# Shaping a nanobody to fit a MoaD/ThiS family protein

The target is a MoaD/ThiS family protein from Alteromonadaceae, possibly a single domain of it. The binding site spans several strands, neighbouring loops and the C-terminal tail. Every structure and binding outcome here is a computer prediction, and nothing has been measured in the lab.

Target sequence: MATVKFFASVREQLHTSEVAVSIHEMTGETSATVTELVTGMIKDDEKWQLLSAEHLLVAVNQTMSSRDTVIKDSDEIAFFPAVTGG

Starting nanobody: QVQLQESGGGLVQAGGSLRLSCAAAGRTDSLLSMGWFRQAPGKEREFVGTMSLGDGTTYYADSVKGRFIISRDNAKNTVYLQMNSLKPEDTAVYYCAADRDEFPLTGDALYWGQGTQVTVSS

Predicted structure:
């Protein structure tokens, strides 16, 4: 199972801080990109559409990463906003 | 109100190490994260790394992963940036940042230090 974490306004909007997702069960493969993970999650429940927003930042295993980054089960993927706040 | 004070910057040869410190003073009880950004001449300020003050979880920019390590003291009012295997590309003003969100997440952190210069010569 991969761990998907949500921080700050992403956590608040989803009312969830963390979910587990099986890359293998979702894709039939041992790995996927972050983009493919998000696409698969949206197919399961459209509430995850929020995660497709390009302005959200992504980290994989505690390193800031792109959505092209390849992930597998046991990885940790985190989403958080790129807030240009006041 | 929170005041952040960086220290430990300086001139170092490529391949060398430096440790930066950031002390937080004032109403620090509401801080949930502290971290580091840097700005090289002519470039935008970029994220270096951050730490949750709750559980100590860290996130790093890809360019520094494995070379830079964020740590803190037991009082949670001071965080450190241990910079190893320094490269000329690491030359920048390094800023401490803090926020009341668990990961301040970009260059929009609530509190900022004044910056400390790090210069890496070849």
């Amino acid at each position: 199972m991969a761990t998907v974490k949500f921080f700050a306004s992403v956590r608040e909007q989803l009312h969830t801080s963390e979910v587990a997702v099986s890359i293998h069960e979702m894709t039939g493969e041992t790995s996927a990109t972050v983009t493919e993970l998000v696409t698969g999650m949206i197919k399961d429940d459209e509430k995850w559409q929020l995660l497709s927003a390009e302005h959200l930042l992504v980290a994989v295993n505690q390193t800031m990463s792109s959505r092209d980054t390849v992930i597998k089960d046991s990885d940790e993927i985190a989403f958080f906003p790129a807030v240009t706040g006041g | 109100q929170v005041q952040l004070q960086e220290s430990g910057g300086g001139l170092v040869q490529a391949g060398g190490s430096l440790r930066l410190s950031c002390a937080a003073a004032g109403r620090t009880d509401s801080l949930l994260s502290m971290g580091w950004f840097r700005q090289a001449p002519g470039k935008e300020r970029e994220f270096v790394g951050t730490m949750s003050l709750g559980d100590g979880t860290t996130y790093y920019a890809d360019s520094v992963k494995g070379r830079f390590i964020i740590s803190r003291d037991n009082a949670k009012n001071t965080v450190y940036l241990q910079m190893n295997s320094l490269k000329p590309e690491d030359t920048a003003v390094y800023y401490c940042a803090a926020d009341r969100d668990e990961f301040p997440l970009t260059g929009d952190a609530l509190y900022w230090g004044q910056g400390t210069q790090v210069t890496v010569s070849s």

Numbering runs sequentially along each chain rather than following an antibody scheme. At the start, the nanobody's framework and CDR2 lie against target residues around Gln62 and Met64, while CDR3 reaches the target's Phe7, Phe80 and tail. Replacements are always in the binder, and each candidate is built from and compared with the current lead, initially the starting nanobody.

## CDR2 and CDR3 along the strands

Does the L105D, D108E candidate gain or lose affinity?

Result: It loses a great deal of predicted affinity. Binder Leu105 rests on target Phe80 and binder Asp108 on target Thr84, but the candidate has no reliable pose. A charge against an aromatic ring is plausibly costly, though the longer Glu108 could also contribute.

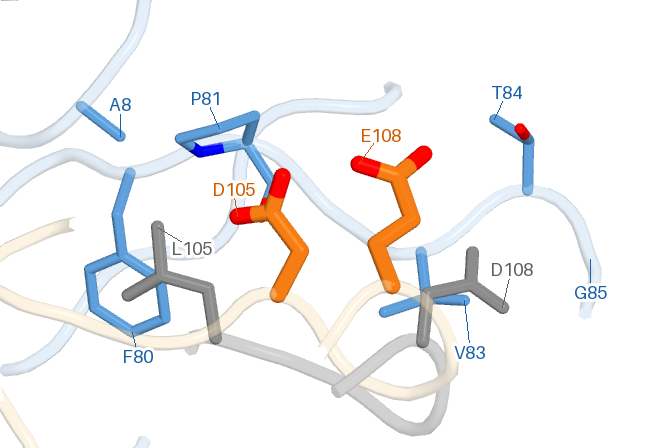
L105D and D108E near target Phe80 and Thr84, with old side chains in gray, new ones in orange and target residues in blue. Throughout, dashed lines are the polar contacts of just the one model drawn; the text goes by what most predictions agree on, which may be fewer bonds.

Should Y59F, F103I and D108N together bind worse than the current lead?

Result: Yes, predicted binding is worse. In the lead, binder Tyr59 covers target Ala59, Gln62 and Ala78, while binder Phe103 meets target Phe7. The candidate gives up a hydroxyl, a ring and the charge beside target Thr84, and without a trustworthy pose their effects cannot be separated.

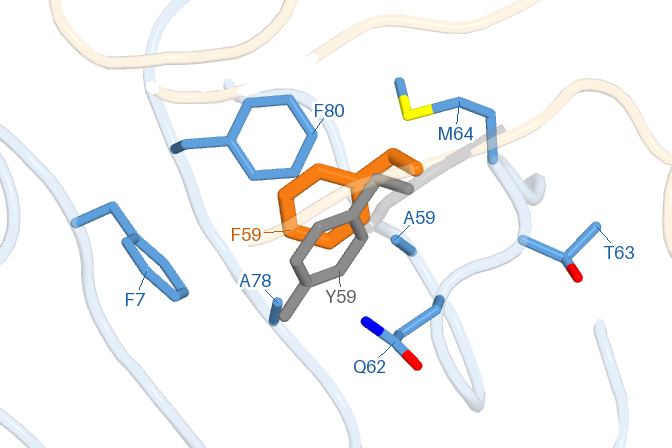
Y59F with target Phe7, Ala59, Gln62 and Ala78.

What is the combined consequence of T58V, L105I and T106G?

Result: Predicted binding is enhanced, and this becomes the current lead. Where binder Leu105 meets only target Phe80, Ile105 also reaches Leu57 and Met64, a hydrophobic patch suited to its greasy side chain. Binder Glu102 gains contact with target Phe7. Val58, like the threonine it replaces, just brushes target Gln62, and Gly106 gives up a hydrogen bond to the target's Val83 backbone. Broader packing may explain the gain, but no replacement is isolated.

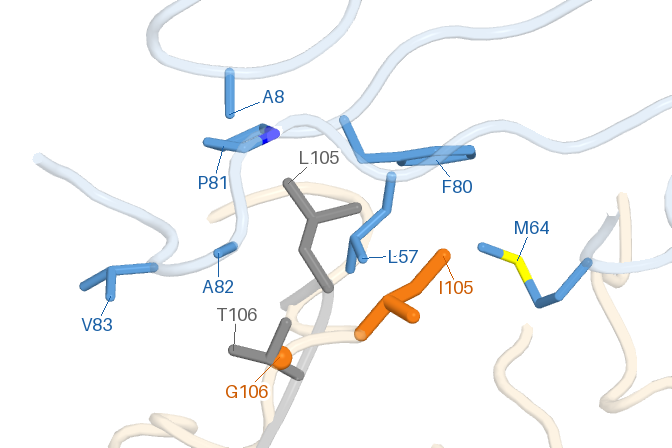
L105I and T106G beside target Leu57, Met64, Phe80 and Ala82.

What does F103M do to binding?

Result: It sharply weakens predicted binding. Binder Phe103 in the current lead lies against both target Phe7 and Phe80, whereas the methionine candidate cannot be placed with confidence. Methionine is hydrophobic too, so this single replacement suggests that the flat, rigid shape of the ring matters.

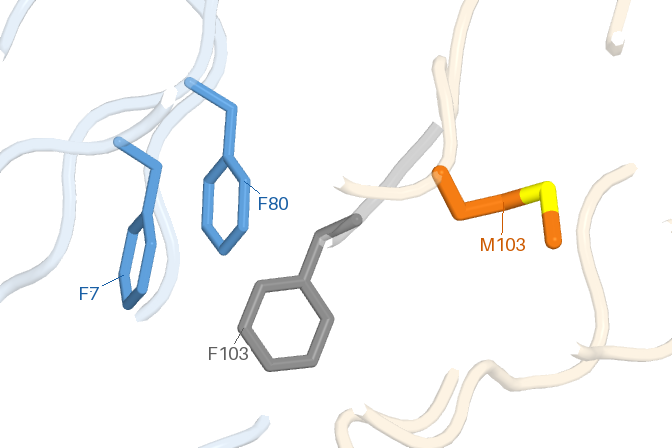
F103M beside target Phe7 and Phe80.

Does P104V improve binding?

Result: Yes, predicted binding improves, and Val104 joins the current lead. Binder Pro104 only grazes target Thr84, and valine makes no lasting contact. Binder Tyr59 even loses a hydrogen bond to target Glu76, so the contacts do not explain the gain. Removing proline's backbone constraint may let CDR3 settle more comfortably.

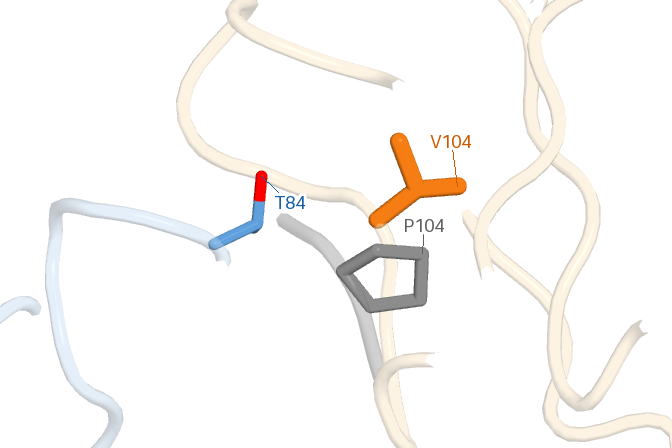
P104V near target Thr84.

Would I105L with A109S make a stronger or a weaker candidate?

Result: Neither; predicted binding is about equal, and the lead stays. Binder Leu105 meets the same target Leu57, Met64 and Phe80 as isoleucine, so the patch seems to accept either. Binder position 109 has no consistent contact before or after. Binder Asp108 stops packing against target Thr84, without an evident net cost.

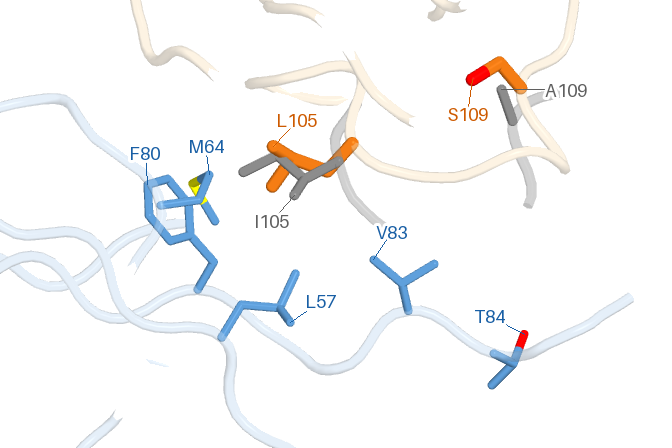
I105L and A109S, with target Leu57, Met64, Phe80 and Thr84.

## The aromatic patch and its rim

Does the Y59F, F103Y candidate gain or lose affinity?

Result: Predicted affinity falls steeply. Binder Phe59 keeps the tyrosine's packing on target Phe7, Ala59, Gln62, Ala78 and Phe80. Binder Tyr103 holds target Phe80 but loses Phe7, and binder Asp108 slips off target Thr84. The added hydroxyl at 103 may fit poorly among the rings, although the missing one at 59 could matter too.

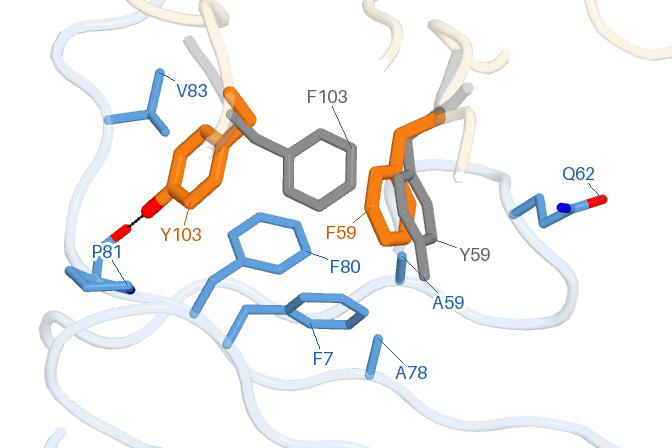
Y59F and F103Y around target Phe7, Gln62 and Phe80.

Should Y59A, D101Y and E102L together bind worse than the current lead?

Result: Yes, much worse in the prediction, with no dependable pose. In the lead, binder Glu102 touches target Phe7, hydrogen bonds to the Ala8 backbone and forms a salt bridge with Arg11. Leucine can supply neither polar link. The candidate also removes binder Tyr59's broad ring and puts a bulky one where binder Asp101 meets target Thr84. Any of these could contribute.

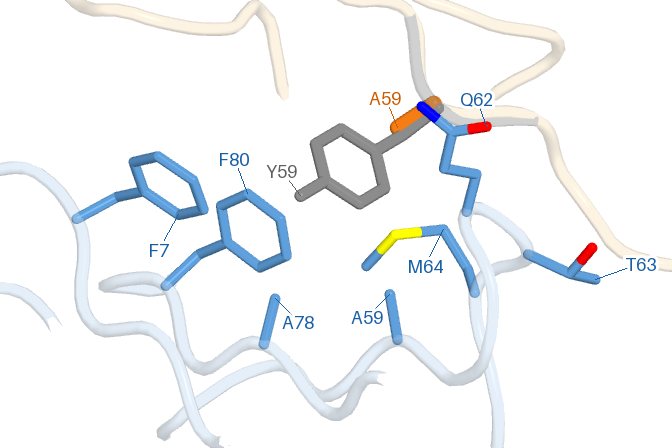
Y59A laid onto the earlier design's pose, with target Phe7, Ala59, Gln62 and Phe80.

What follows for binding from T57F, Y59F and I105D?

Result: Predicted binding is greatly reduced, and no convincing pose emerges. Binder Thr57 only skims target Gln62 in the lead, and phenylalanine at 59 has already proved able to keep its packing. Suspicion therefore falls on binder Asp105, a charge facing target Leu57, Met64 and Phe80. Both candidates carrying it fare badly, though neither tests it alone.

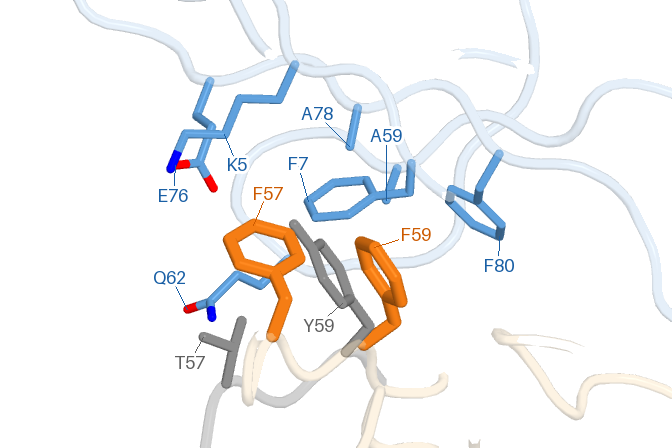
Y59F and T57F near target Lys5, Phe7, Gln62 and Glu76.

What does A109Q do to binding?

Result: It weakens predicted binding. Neither alanine nor glutamine at binder position 109 keeps in contact with the target, so the contacts offer no explanation. Since serine is tolerated in an earlier pairing, a longer side chain might disturb CDR3 itself.

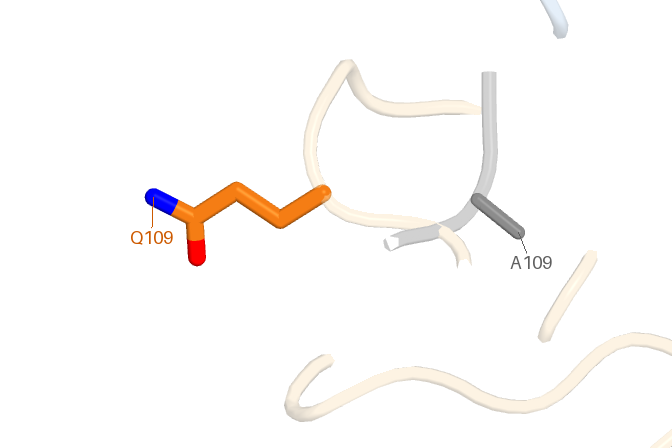
A109Q, with the old binder laid onto the new pose and no target residue close enough to draw.

Does E102K with F103L improve binding?

Result: No, predicted binding is far worse, and the pose is uncertain. Binder Lys102 would bring a positive charge to target Arg11, where glutamate forms a salt bridge. Binder Leu103 removes the ring lying against target Phe7 and Phe80. Charge repulsion and poorer packing are both reasonable readings.

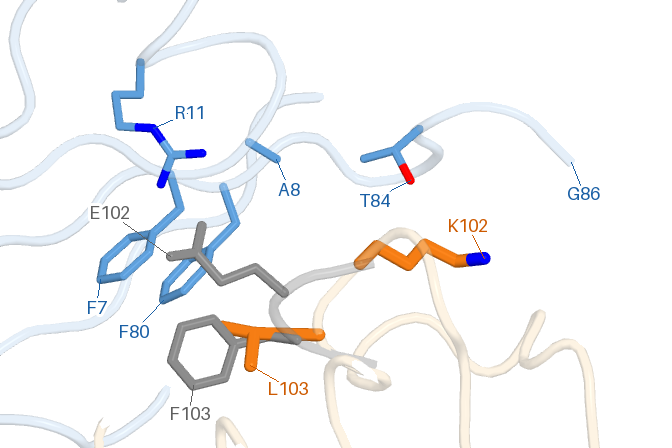
E102K and F103L with target Phe7, Ala8, Arg11 and Phe80.

## The target's tail and the strand contacts

Would D101G with G106T make a stronger or a weaker candidate?

Result: Stronger by prediction, and both replacements enter the current lead. Binder Gly106 hardly reaches target Ala82, while the restored threonine packs against it and hydrogen bonds to its backbone. Binder Gly101 keeps only faint contact with target Thr84 and Gly85, and binder Asp99 now packs on Thr84 as Asp101 did. The gain could come from the added bond, a roomier loop or both.

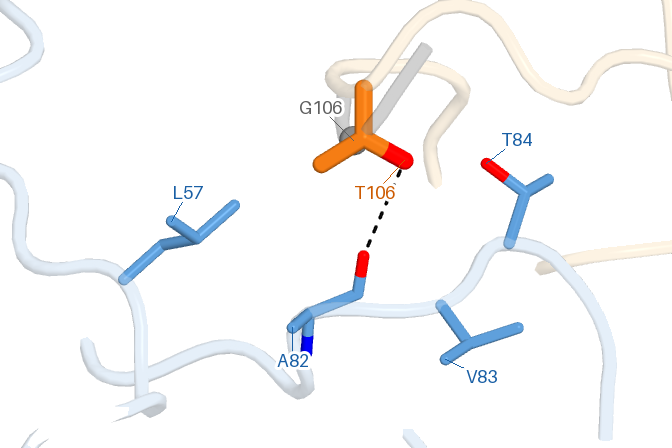
G106T beside target Leu57, Ala82 and Val83.

Does the V58S, Y59N candidate gain or lose affinity?

Result: It suffers a large predicted loss, with no credible pose. In the lead, binder Val58 has a backbone hydrogen bond with target Gln62, which serine could in principle keep. Asparagine, however, is too small and polar to mimic binder Tyr59 across target Phe7, Ala59, Ala78 and Phe80. That seems the likelier cause, though the two are tested together.

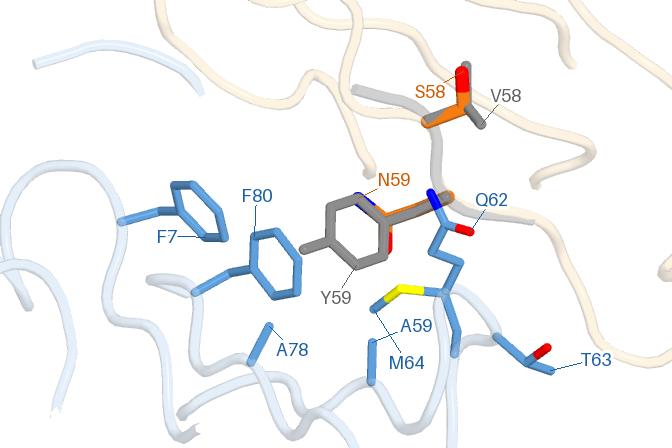
Y59N and V58S laid onto the earlier design's pose, with target Phe7, Ala59, Gln62 and Phe80.

Should D99T with D108N bind worse than the current lead?

Result: Yes, far worse as modelled. The lead's Asp108 packs against target Thr84 and hydrogen bonds to both its side chain and backbone. Asn108 instead rests on target Val83 without those bonds. Binder Thr99 loses hold of Thr84, and binder Ile105 loses target Met64. Removing both carboxylates appears to loosen the grip on the tail.

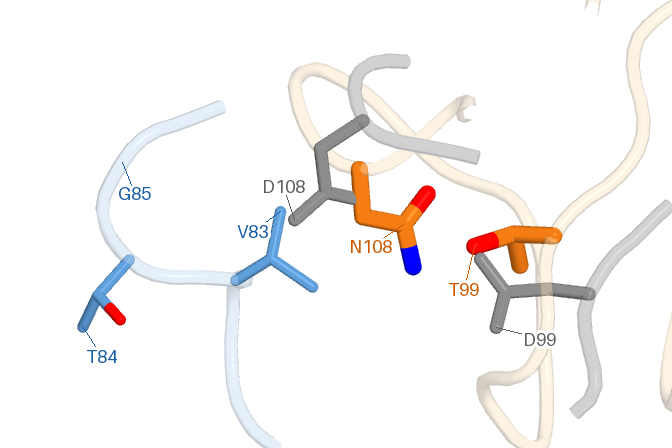
D108N and D99T near target Val83, Thr84 and Gly85.

What is the binding consequence of D108M?

Result: Predicted binding is severely reduced, and the candidate has no well-defined pose. Methionine cannot reproduce the hydrogen bonds between binder Asp108 and target Thr84. This replacement isolates the position and suggests a need for a short, charged hydrogen-bond acceptor, consistent with the losses in candidates carrying glutamate or asparagine there.

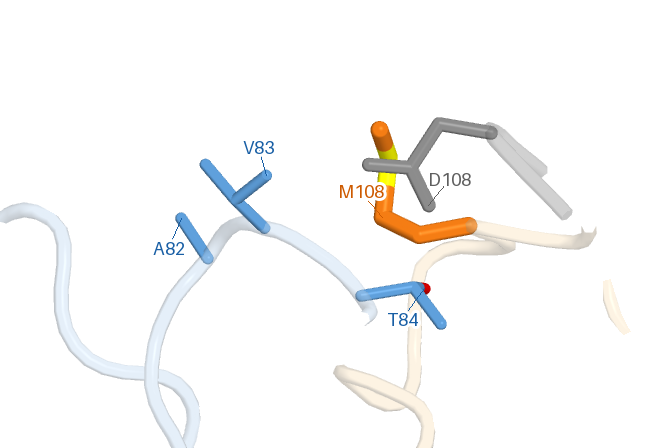
D108M laid onto the earlier design's pose, with target Ala82, Val83 and Thr84.

What do Y59I and E102V together do to binding?

Result: They greatly weaken predicted binding. Binder Ile59 keeps target Ala59 and Phe80 and adds Met64, but loses Phe7, Gln62 and Ala78. Binder Val102 touches target Phe7 and Ala8 with neither the hydrogen bond nor the Arg11 salt bridge. Binder Asp108 also loses its packing and backbone bond at target Thr84. New contacts from binder Thr57, Lys65 and Asp99, to target Phe7, Thr63 and Gly85 respectively, apparently cannot compensate.

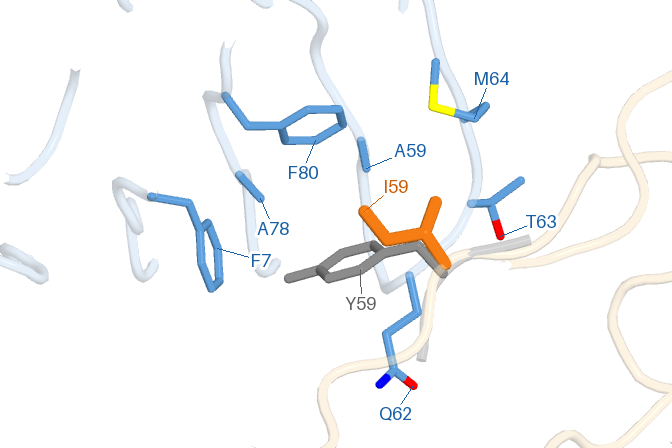
Y59I among target Phe7, Ala59, Met64 and Phe80.

Does G101Q with T106W improve binding?

Result: No, predicted binding is much worse. Binder Trp106 spreads over target Leu57, Pro81, Ala82 and Val83, bonding to the backbone of Pro81 instead of Ala82. Binder Gln101 only grazes the tail's glycines. Meanwhile binder Val58, Asp99 and Ile105 lose their links to target Gln62, Thr84 and Leu57 respectively. The added bulk may displace better contacts than it creates.

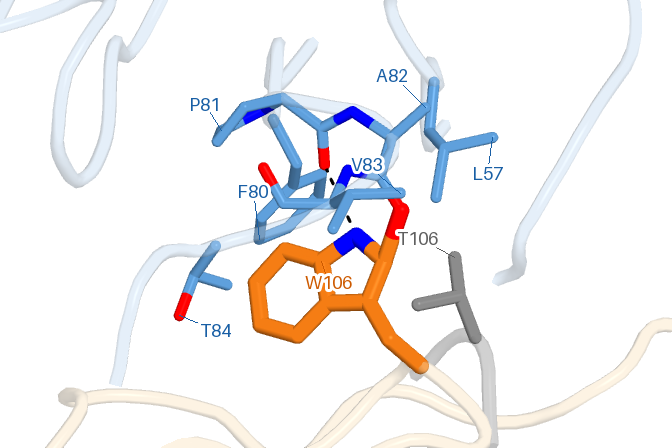
T106W against target Leu57, Pro81, Ala82 and Val83.

## What this target wants

The best design is the lead that emerges from D101G and G106T. It differs from the start by T58V, D101G, P104V and L105I, with position 106 back at threonine. It is predicted to bind far better than the starting nanobody, with a confidently modelled interface.

Final nanobody: QVQLQESGGGLVQAGGSLRLSCAAAGRTDSLLSMGWFRQAPGKEREFVGTMSLGDGTVYYADSVKGRFIISRDNAKNTVYLQMNSLKPEDTAVYYCAADRGEFVITGDALYWGQGTQVTVSS

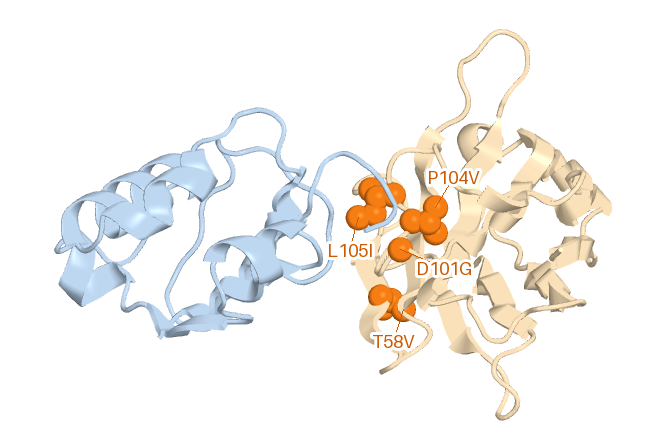
The whole final complex, with the target in pale blue, the binder in pale orange and side chains that differ from the start as orange spheres.

The predictions favor a hydrophobic centre: binder Tyr59 and Phe103 against target Phe7 and Phe80, and isoleucine or leucine at binder 105 against target Leu57, Met64 and Phe80. Phe103 has the most direct support, since Tyr59 is never replaced alone. Alongside, binder Val58 and Tyr60 bond to the stretch from target Gln62 to Met64, supported by framework residues Phe47, Asp62 and Lys65.

At the edges, they favor well-placed polar groups: binder Glu102 for target Arg11 and the Ala8 backbone, Thr106 for target Ala82, and Asp108, helped by Asp99, for target Thr84. Within CDR3, the preferred design has valine rather than proline at 104 and small residues at 101 and 109.

The modelled losses argue against putting a charge at binder 105, altering the ring at 103, shrinking the one at 59, removing the acids at 102 or 108, or crowding the target's tail with bulky side chains.